# Designing a minibinder for a Kribbella GNAT family N-acetyltransferase

The target was a GNAT family N-acetyltransferase from Kribbella.

Target sequence: MLETVRVRPISATDWPHIAELEQAAYGPLGLSEGRHALESWRALSPETCFVLGEPGALRGYVLAIPFPYGDYPQLGSSAGTLVGSPNLHLHDLAVAPAFRRTGLGREIVTHVNAVARDRGFLTISLIALSGTELFWSSNGFRPDPAVPAPSGYGDNARYLTKVL

Starting binder sequence: SLLEKMERVLELFEEPGMNIMDIVAGVRAIKVRAEEIDPEIAEMLKEIEDELNGEEVDKDVLRAKLKKAIELYREKLEEEESQ

Structure prediction before any mutation:
Amino acid sequence: MLETVRVRPISATDWPHIAELEQAAYGPLGLSEGRHALESWRALSPETCFVLGEPGALRGYVLAIPFPYGDYPQLGSSAGTLVGSPNLHLHDLAVAPAFRRTGLGREIVTHVNAVARDRGFLTISLIALSGTELFWSSNGFRPDPAVPAPSGYGDNARYLTKVL
Amino acid sequence: SLLEKMERVLELFEEPGMNIMDIVAGVRAIKVRAEEIDPEIAEMLKEIEDELNGEEVDKDVLRAKLKKAIELYREKLEEEESQ
Repeated sequence: MLETVRVRPISATDWPHIAELEQAAYGPLGLSEGRHALESWRALSPETCFVLGEPGALRGYVLAIPFPYGDYPQLGSSAGTLVGSPNLHLHDLAVAPAFRRTGLGREIVTHVNAVARDRGFLTISLIALSGTELFWSSNGFRPDPAVPAPSGYGDNARYLTKVL
Repeated sequence: SLLEKMERVLELFEEPGMNIMDIVAGVRAIKVRAEEIDPEIAEMLKEIEDELNGEEVDKDVLRAKLKKAIELYREKLEEEESQ
């Protein structure tokens, strides 16, 4: 019987590993926020934030929060108070390098889509970094011409959305 | 259900200070779903979406149009139950 890696809620012991994955993915780009900021985003909406993998051996994570459509968090800031919105903003997602191109990113996104539908969200949004456009478009995300180009996420970042 | 989503979007029109972009995105979302279910409802929602993206937006008029779409769809569902 094949062993299935499960997408699951974040536990307290996951944070050192989430921080390592986040630094590896975003540190070279100058976009890393650091552990405290990540914890603050998760605390706003625990039910929409997940990890993939066993304790001590995470393969990926996602931090998604309700956030006004067309807007997005500023990197390096702490989360404020939760603002009611029918839009779920996928703020942060990373897959460990050893597991990239194995379908885990799509698996995490599929899980978030299902949770978002079950919780009554109408749309999902995200900032796609330069070079990630094909991954997001293959998952059904598209640019919205009415939303200005994002700032603070590096050159050529795009605001993408998906109807749920 | 489509009806529940339409009513959810109507609440956005009524909420003070709701971001106009949340309203536009919400109307688009229910329009997309309606296209697979009821083309007449989808066309009414498309008109609302187009007006929301226009230069002069009257939220009260558009809220009233959405209420009419909800009423029409509810009536169609009730007719289906009685058949």

Every structure and outcome here was computed, and none was measured at the bench.

## N19Q/D22E/R33K

We begin with N19Q/D22E/R33K, which was predicted to be tolerated, with no real gain or loss. On the binder's second helix, E22 kept aspartate's hydrogen bonds to target S85 and the backbone of target Y69, while its packing shifted from target P68 and P86 to P68 and Y69. K33, like arginine, hydrogen-bonded to the backbone of target L164.

In the binder's loop, Q19 gave up a faint touch on target P68, and binder K5 settled against target L122. Preserving the charges and hydrogen bonds probably explains the even result. The starting design remained the parent sequence.

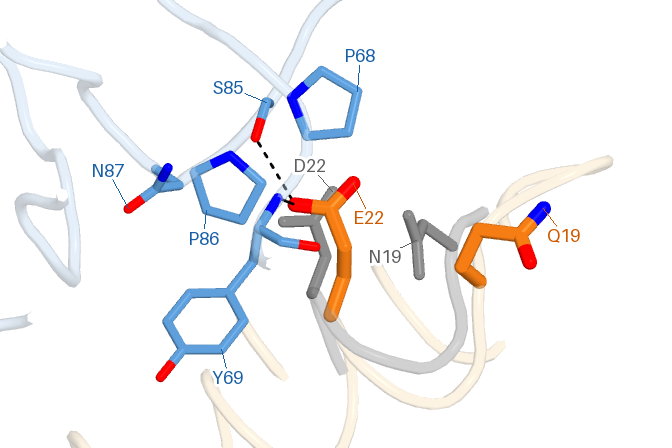
Binder mutations D22E and N19Q near target P68, Y69, S85, P86 and N87, with old side chains in gray, new ones in orange and target residues in blue. These views use one predicted model apiece and draw its polar contacts as dashes; the text follows the consensus of the predictions, so the two can differ.

## R8G/R33H

The predictions marked R8G/R33H as damaging. R8, on the binder's first helix, had brushed target P86, G120 and L122, and glycine made no lasting contact. H33 still hydrogen-bonded to the backbone of target L164. Glycine tends to loosen a helix, and histidine is shorter than arginine and usually uncharged, so either could have contributed. Neither was kept.

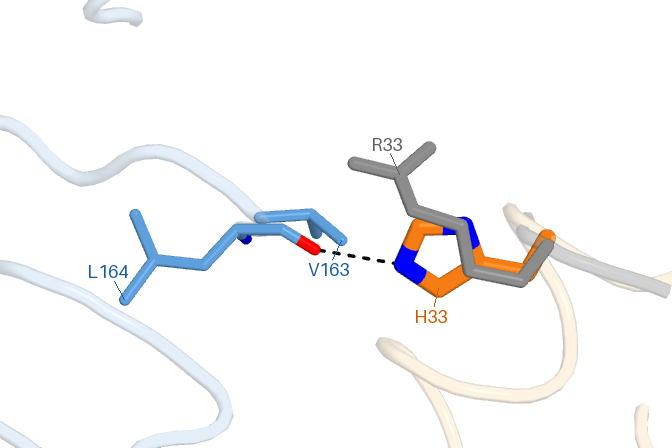
Binder mutation R33H beside target V163 and L164.

## L12M/A25Y/R28K

Next came L12M/A25Y/R28K, predicted to be severely damaging. In the parent sequence, L12 on the first helix rested on target P86. On the second helix, A25 lay against target Y69, and R28 formed a salt bridge with target D144. The variant could not be placed reliably on the target, so we had no new contacts to read. Crowding by the tyrosine is one possible cause, and the variant was dropped.

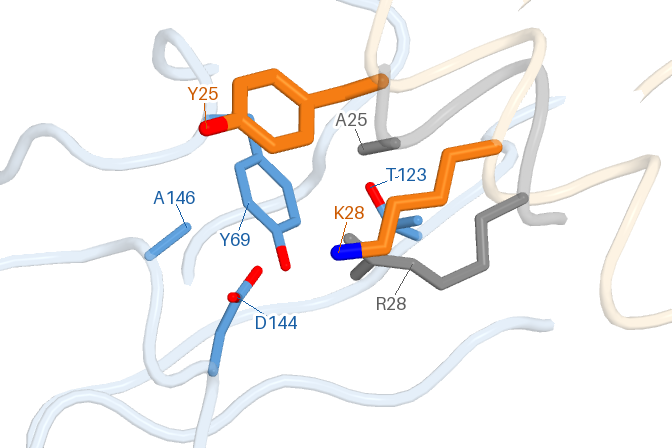
Binder mutations A25Y and R28K with target Y69, T123, D144 and A146.

## K5R/L12F/A25E

K5R/L12F/A25E was predicted to do heavy damage and was discarded. K5, on the binder's first helix, had grazed target L122 and L164, while L12 and A25 had covered target P86 and Y69. No trustworthy binding arrangement emerged. Glutamate may have brought unwelcome bulk and charge near the acidic target D144, though the other mutations could share the blame.

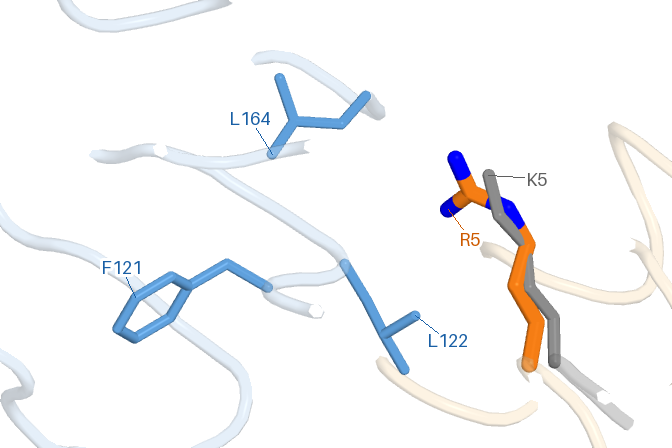
Binder mutation K5R near target F121, L122 and L164.

## E4K

On its own, E4K was predicted to be advantageous. Neither residue at this first-helix position made steady contact with the target, but the neighboring binder K5 now packed against target L122. That contact had also appeared in our first variant without any benefit, so it hardly explains the gain. The charge reversal may have acted indirectly. This variant became the parent sequence.

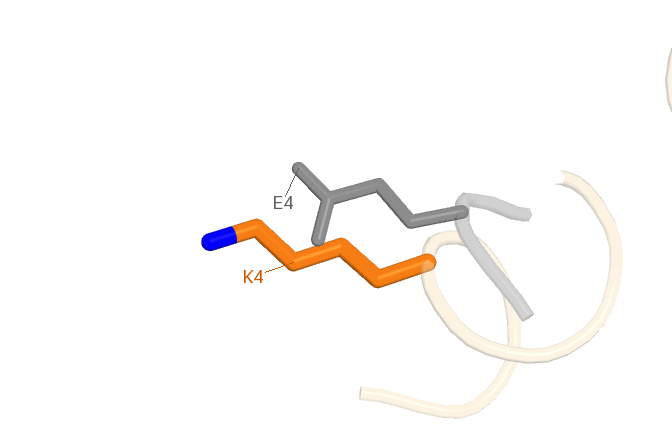
Binder mutation E4K, with no target residue close enough to draw.

## A25K

For A25K, the prediction was strongly damaging. The lysine still packed against target Y69 and even added a salt bridge with target D144, already the partner of binder R28. Why would an extra interaction not help? The likeliest inference is that this spot has room only for a small side chain, which would also fit the earlier tyrosine and glutamate variants. Alanine stayed.

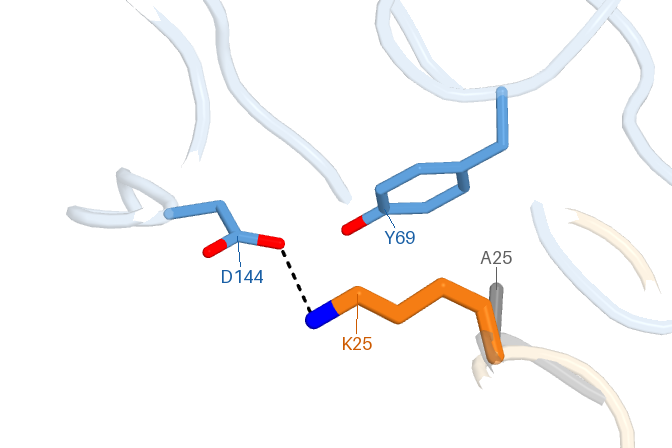
Binder mutation A25K with target Y69 and D144.

## E15D/G26S

The pair E15D/G26S came out as advantageous in the predictions. Binder position 15, in a loop, had no steady target contact before or after. On the second helix, G26 had skimmed target L122, and serine lightly touched both L122 and target P86. Binder D22 regained its packing on target P68, while binder R8 lost packing on L122.

Serine may have steadied the helix while remaining small enough to fit, but we cannot separate its effect from the aspartate's. Both entered the parent sequence.

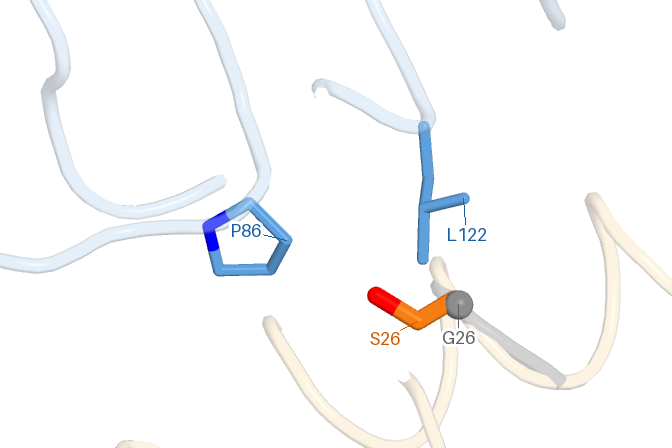
Binder mutation G26S beside target P86 and L122.

## L12G/M21I

L12G/M21I was predicted to be damaging, and the parent sequence stood. Glycine removed the first helix's leucine contact with target P86. On the second helix, M21 had brushed target Y69, G70 and V147, whereas isoleucine brushed only Y69.

Binder R8 picked up packing on target P86 and L122 and a hydrogen bond to the backbone of target G120. Meanwhile, binder D22 came away from target P68, and binder A29 from L122. The new contacts apparently could not make up for the lost nonpolar packing.

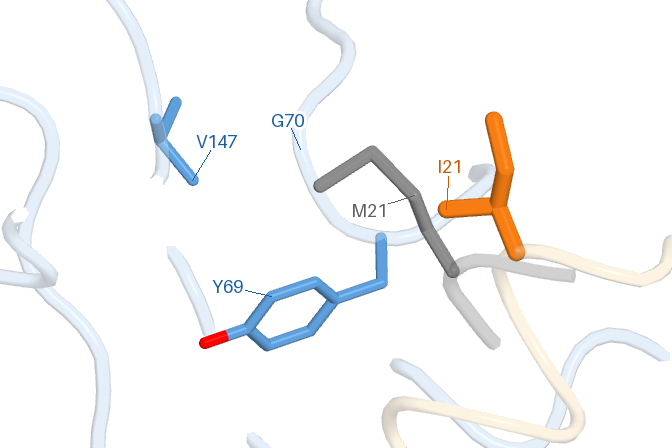
Binder mutation M21I near target Y69, G70 and V147.

## K5Y

The single mutation K5Y was damaging by prediction and was left behind. Tyrosine packed on target L122 just as lysine had, and binder R8 gained a hydrogen bond to the backbone of target G120. These contacts do not explain the setback. Perhaps lysine's flexibility or positive charge suited the site better than a rigid ring.

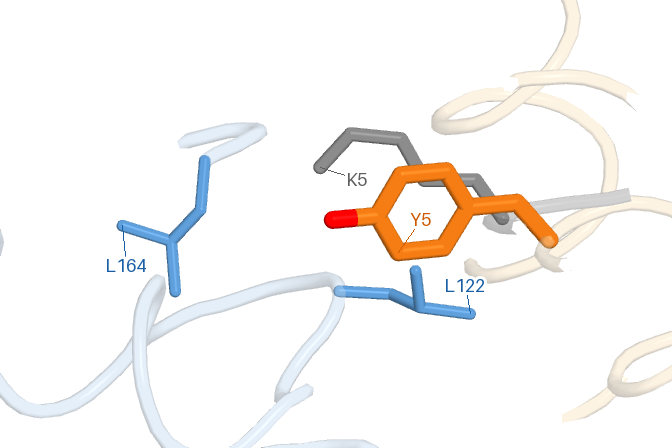
Binder mutation K5Y with target L122 and L164.

## R8Q/M21S/A29F

With R8Q/M21S/A29F, the predicted damage was large. Q8 made firmer contacts than arginine had, hydrogen-bonding to the backbone of target G120 and packing on target L122. S21 only grazed target P68 and Y69.

On the second helix, A29 had nestled against target L122 and V163. Phenylalanine kept V163 but traded L122 for target Y69 and T123, and binder V32 lost its hold on V163. The ring may have wedged the helix away from this nonpolar patch, although it was not tested alone. None of the mutations was kept.

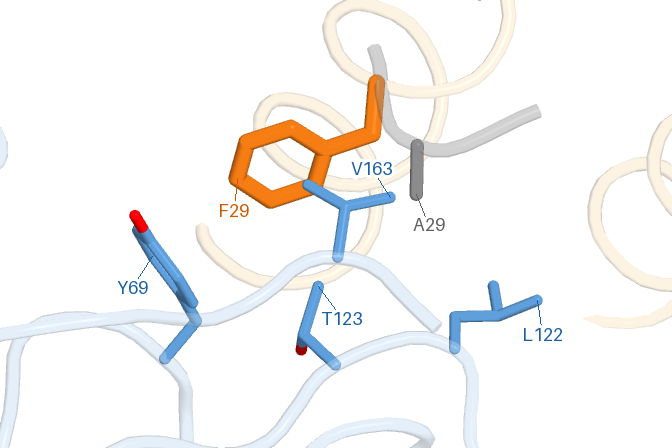
Binder mutation A29F among target Y69, L122, T123 and V163.

## R8G/R28S

R8G/R28S was rejected, with a prediction of severe damage. G8 lost arginine's light contacts around target P86 and L122, S28 could not replace the salt bridge with target D144, and binder A29 no longer packed on L122. The earlier R8G variant, made from a different parent sequence, had suffered less, which suggests, without proving it, that the salt bridge mattered.

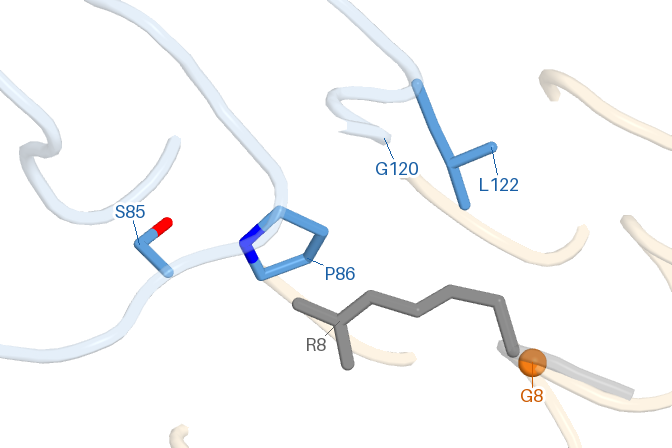
Binder mutation R8G near target S85, P86, G120 and L122.

## R8N/A25F/A29Y

R8N/A25F/A29Y was predicted to be highly damaging. It shortened binder residue 8 and put aromatic rings where alanines had fitted against target Y69, L122 and V163. No reliable complex was obtained, so crowding remains an inference, though it agrees with every other enlargement at binder positions 25 and 29. The parent sequence was unchanged.

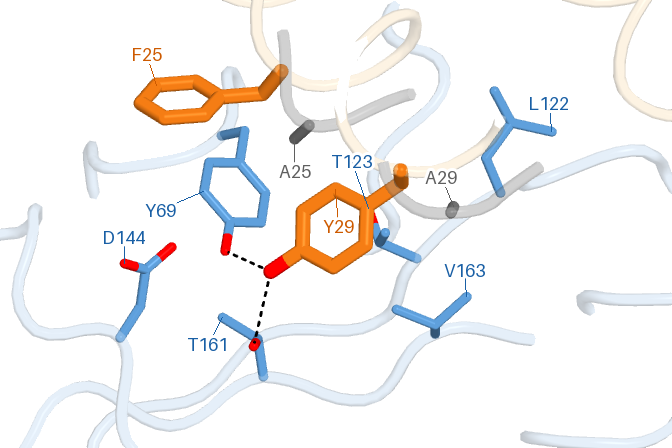
Binder mutations A29Y and A25F with target Y69, L122, T123, D144, T161 and V163.

## L10V/I30V/E80H

An advantageous prediction followed for L10V/I30V/E80H. Binder positions 10 and 80, on the first and fourth helices, had no steady target contact either way. On the second helix, I30 had only grazed target L122, but the smaller valine packed against it.

Binder R8 now packed on L122 too and hydrogen-bonded to the backbone of target G120. Binder M18 reached target P86, while binder D22 let go of target P68. Trimming side chains may have let the helices seat more closely, but the credit belongs to the set, which became the parent sequence.

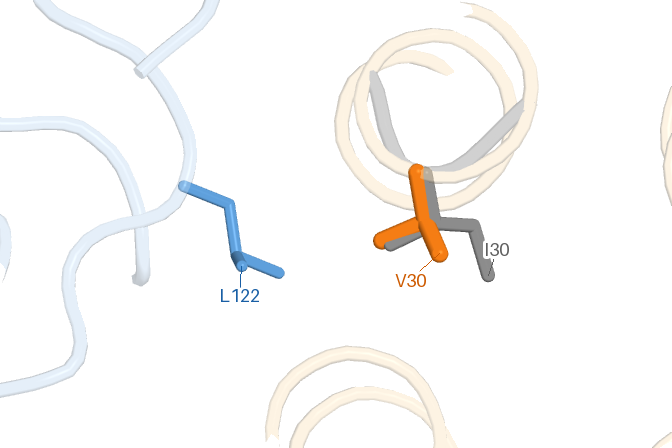
Binder mutation I30V beside target L122.

## I20Q/K31R/Y73L

I20Q/K31R/Y73L was predicted to be tolerated, leaving matters about level. Binder positions 20 and 31 on the second helix and 73 on the fourth had no lasting target contact before or after, which probably explains the indifference. Binder M21 gained packing on target Y69 without clear benefit, and the mutations were not adopted.

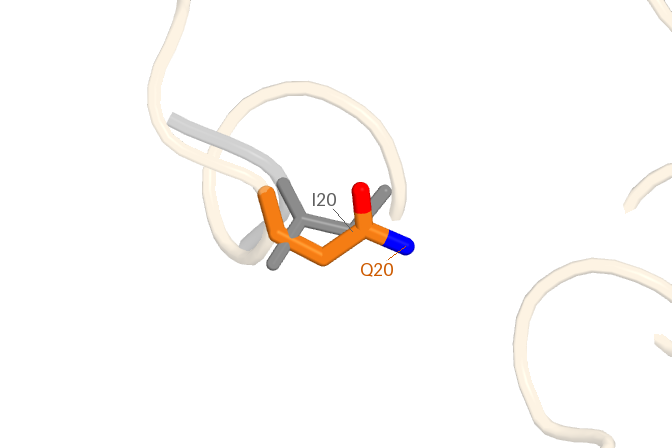
Binder mutation I20Q, with no target residue near enough to show.

## K31R/S82G

For K31R/S82G, the predictions showed a tolerated, essentially neutral change. Binder position 31 kept its positive charge, and position 82 lay at the end of the fourth helix. Neither engaged the target in either form, and the parent sequence was retained.

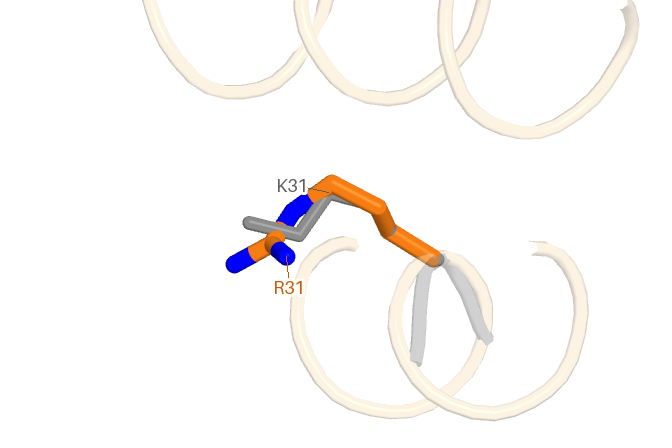
Binder mutation K31R, with no target residue within drawing range.

## What this target wants from a binder

The best design carried E4K/L10V/E15D/G26S/I30V/E80H. It was predicted to be far better than the start, with a confidently modelled interface.

Final binder sequence: SLLKKMERVVELFEDPGMNIMDIVASVRAVKVRAEEIDPEIAEMLKEIEDELNGEEVDKDVLRAKLKKAIELYREKLEEHESQ

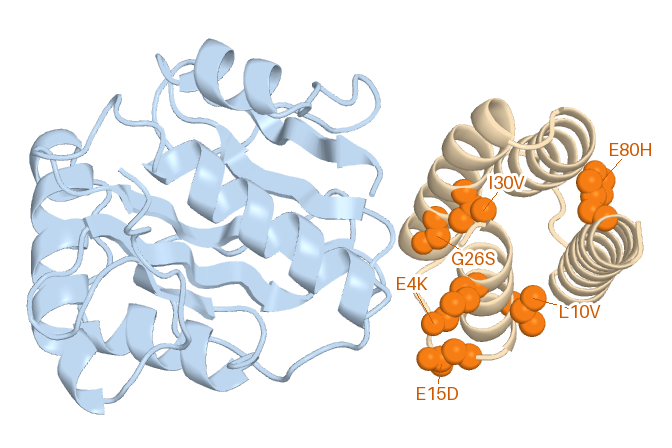
The whole final complex, with the target in pale blue, the binder in pale orange and side chains that differ from the start as orange spheres.

The predictions favored a closely seated second helix, with small A25 against target Y69 and small A29 against target L122 and V163. Modest nonpolar side chains surrounded them, with binder V30 on L122, V32 on V163, and L12 and M18 on target P86. The flexible binder K5 and R8 also lay on L122, hydrogen-bonding to the backbones of target L164 and G120, respectively.

Polar anchors completed the modelled interface. Binder D22 hydrogen-bonded to target S85 and the Y69 backbone, and R28 paired with target D144 while hydrogen-bonding to Y69. Binder R33 held the backbones of target V163 and L164, despite the like charge of target R117 nearby. Glutamate at 22 and lysine at 33 were tolerated when introduced together.

Above all, the predictions argued against enlarging binder position 25 and against tyrosine at 5. From combined mutations, and so less certainly, they also disfavored aromatic rings at 29, glycine at 8 or 12, and losing R28. Across these variants, a close fit appeared to matter more than added contacts.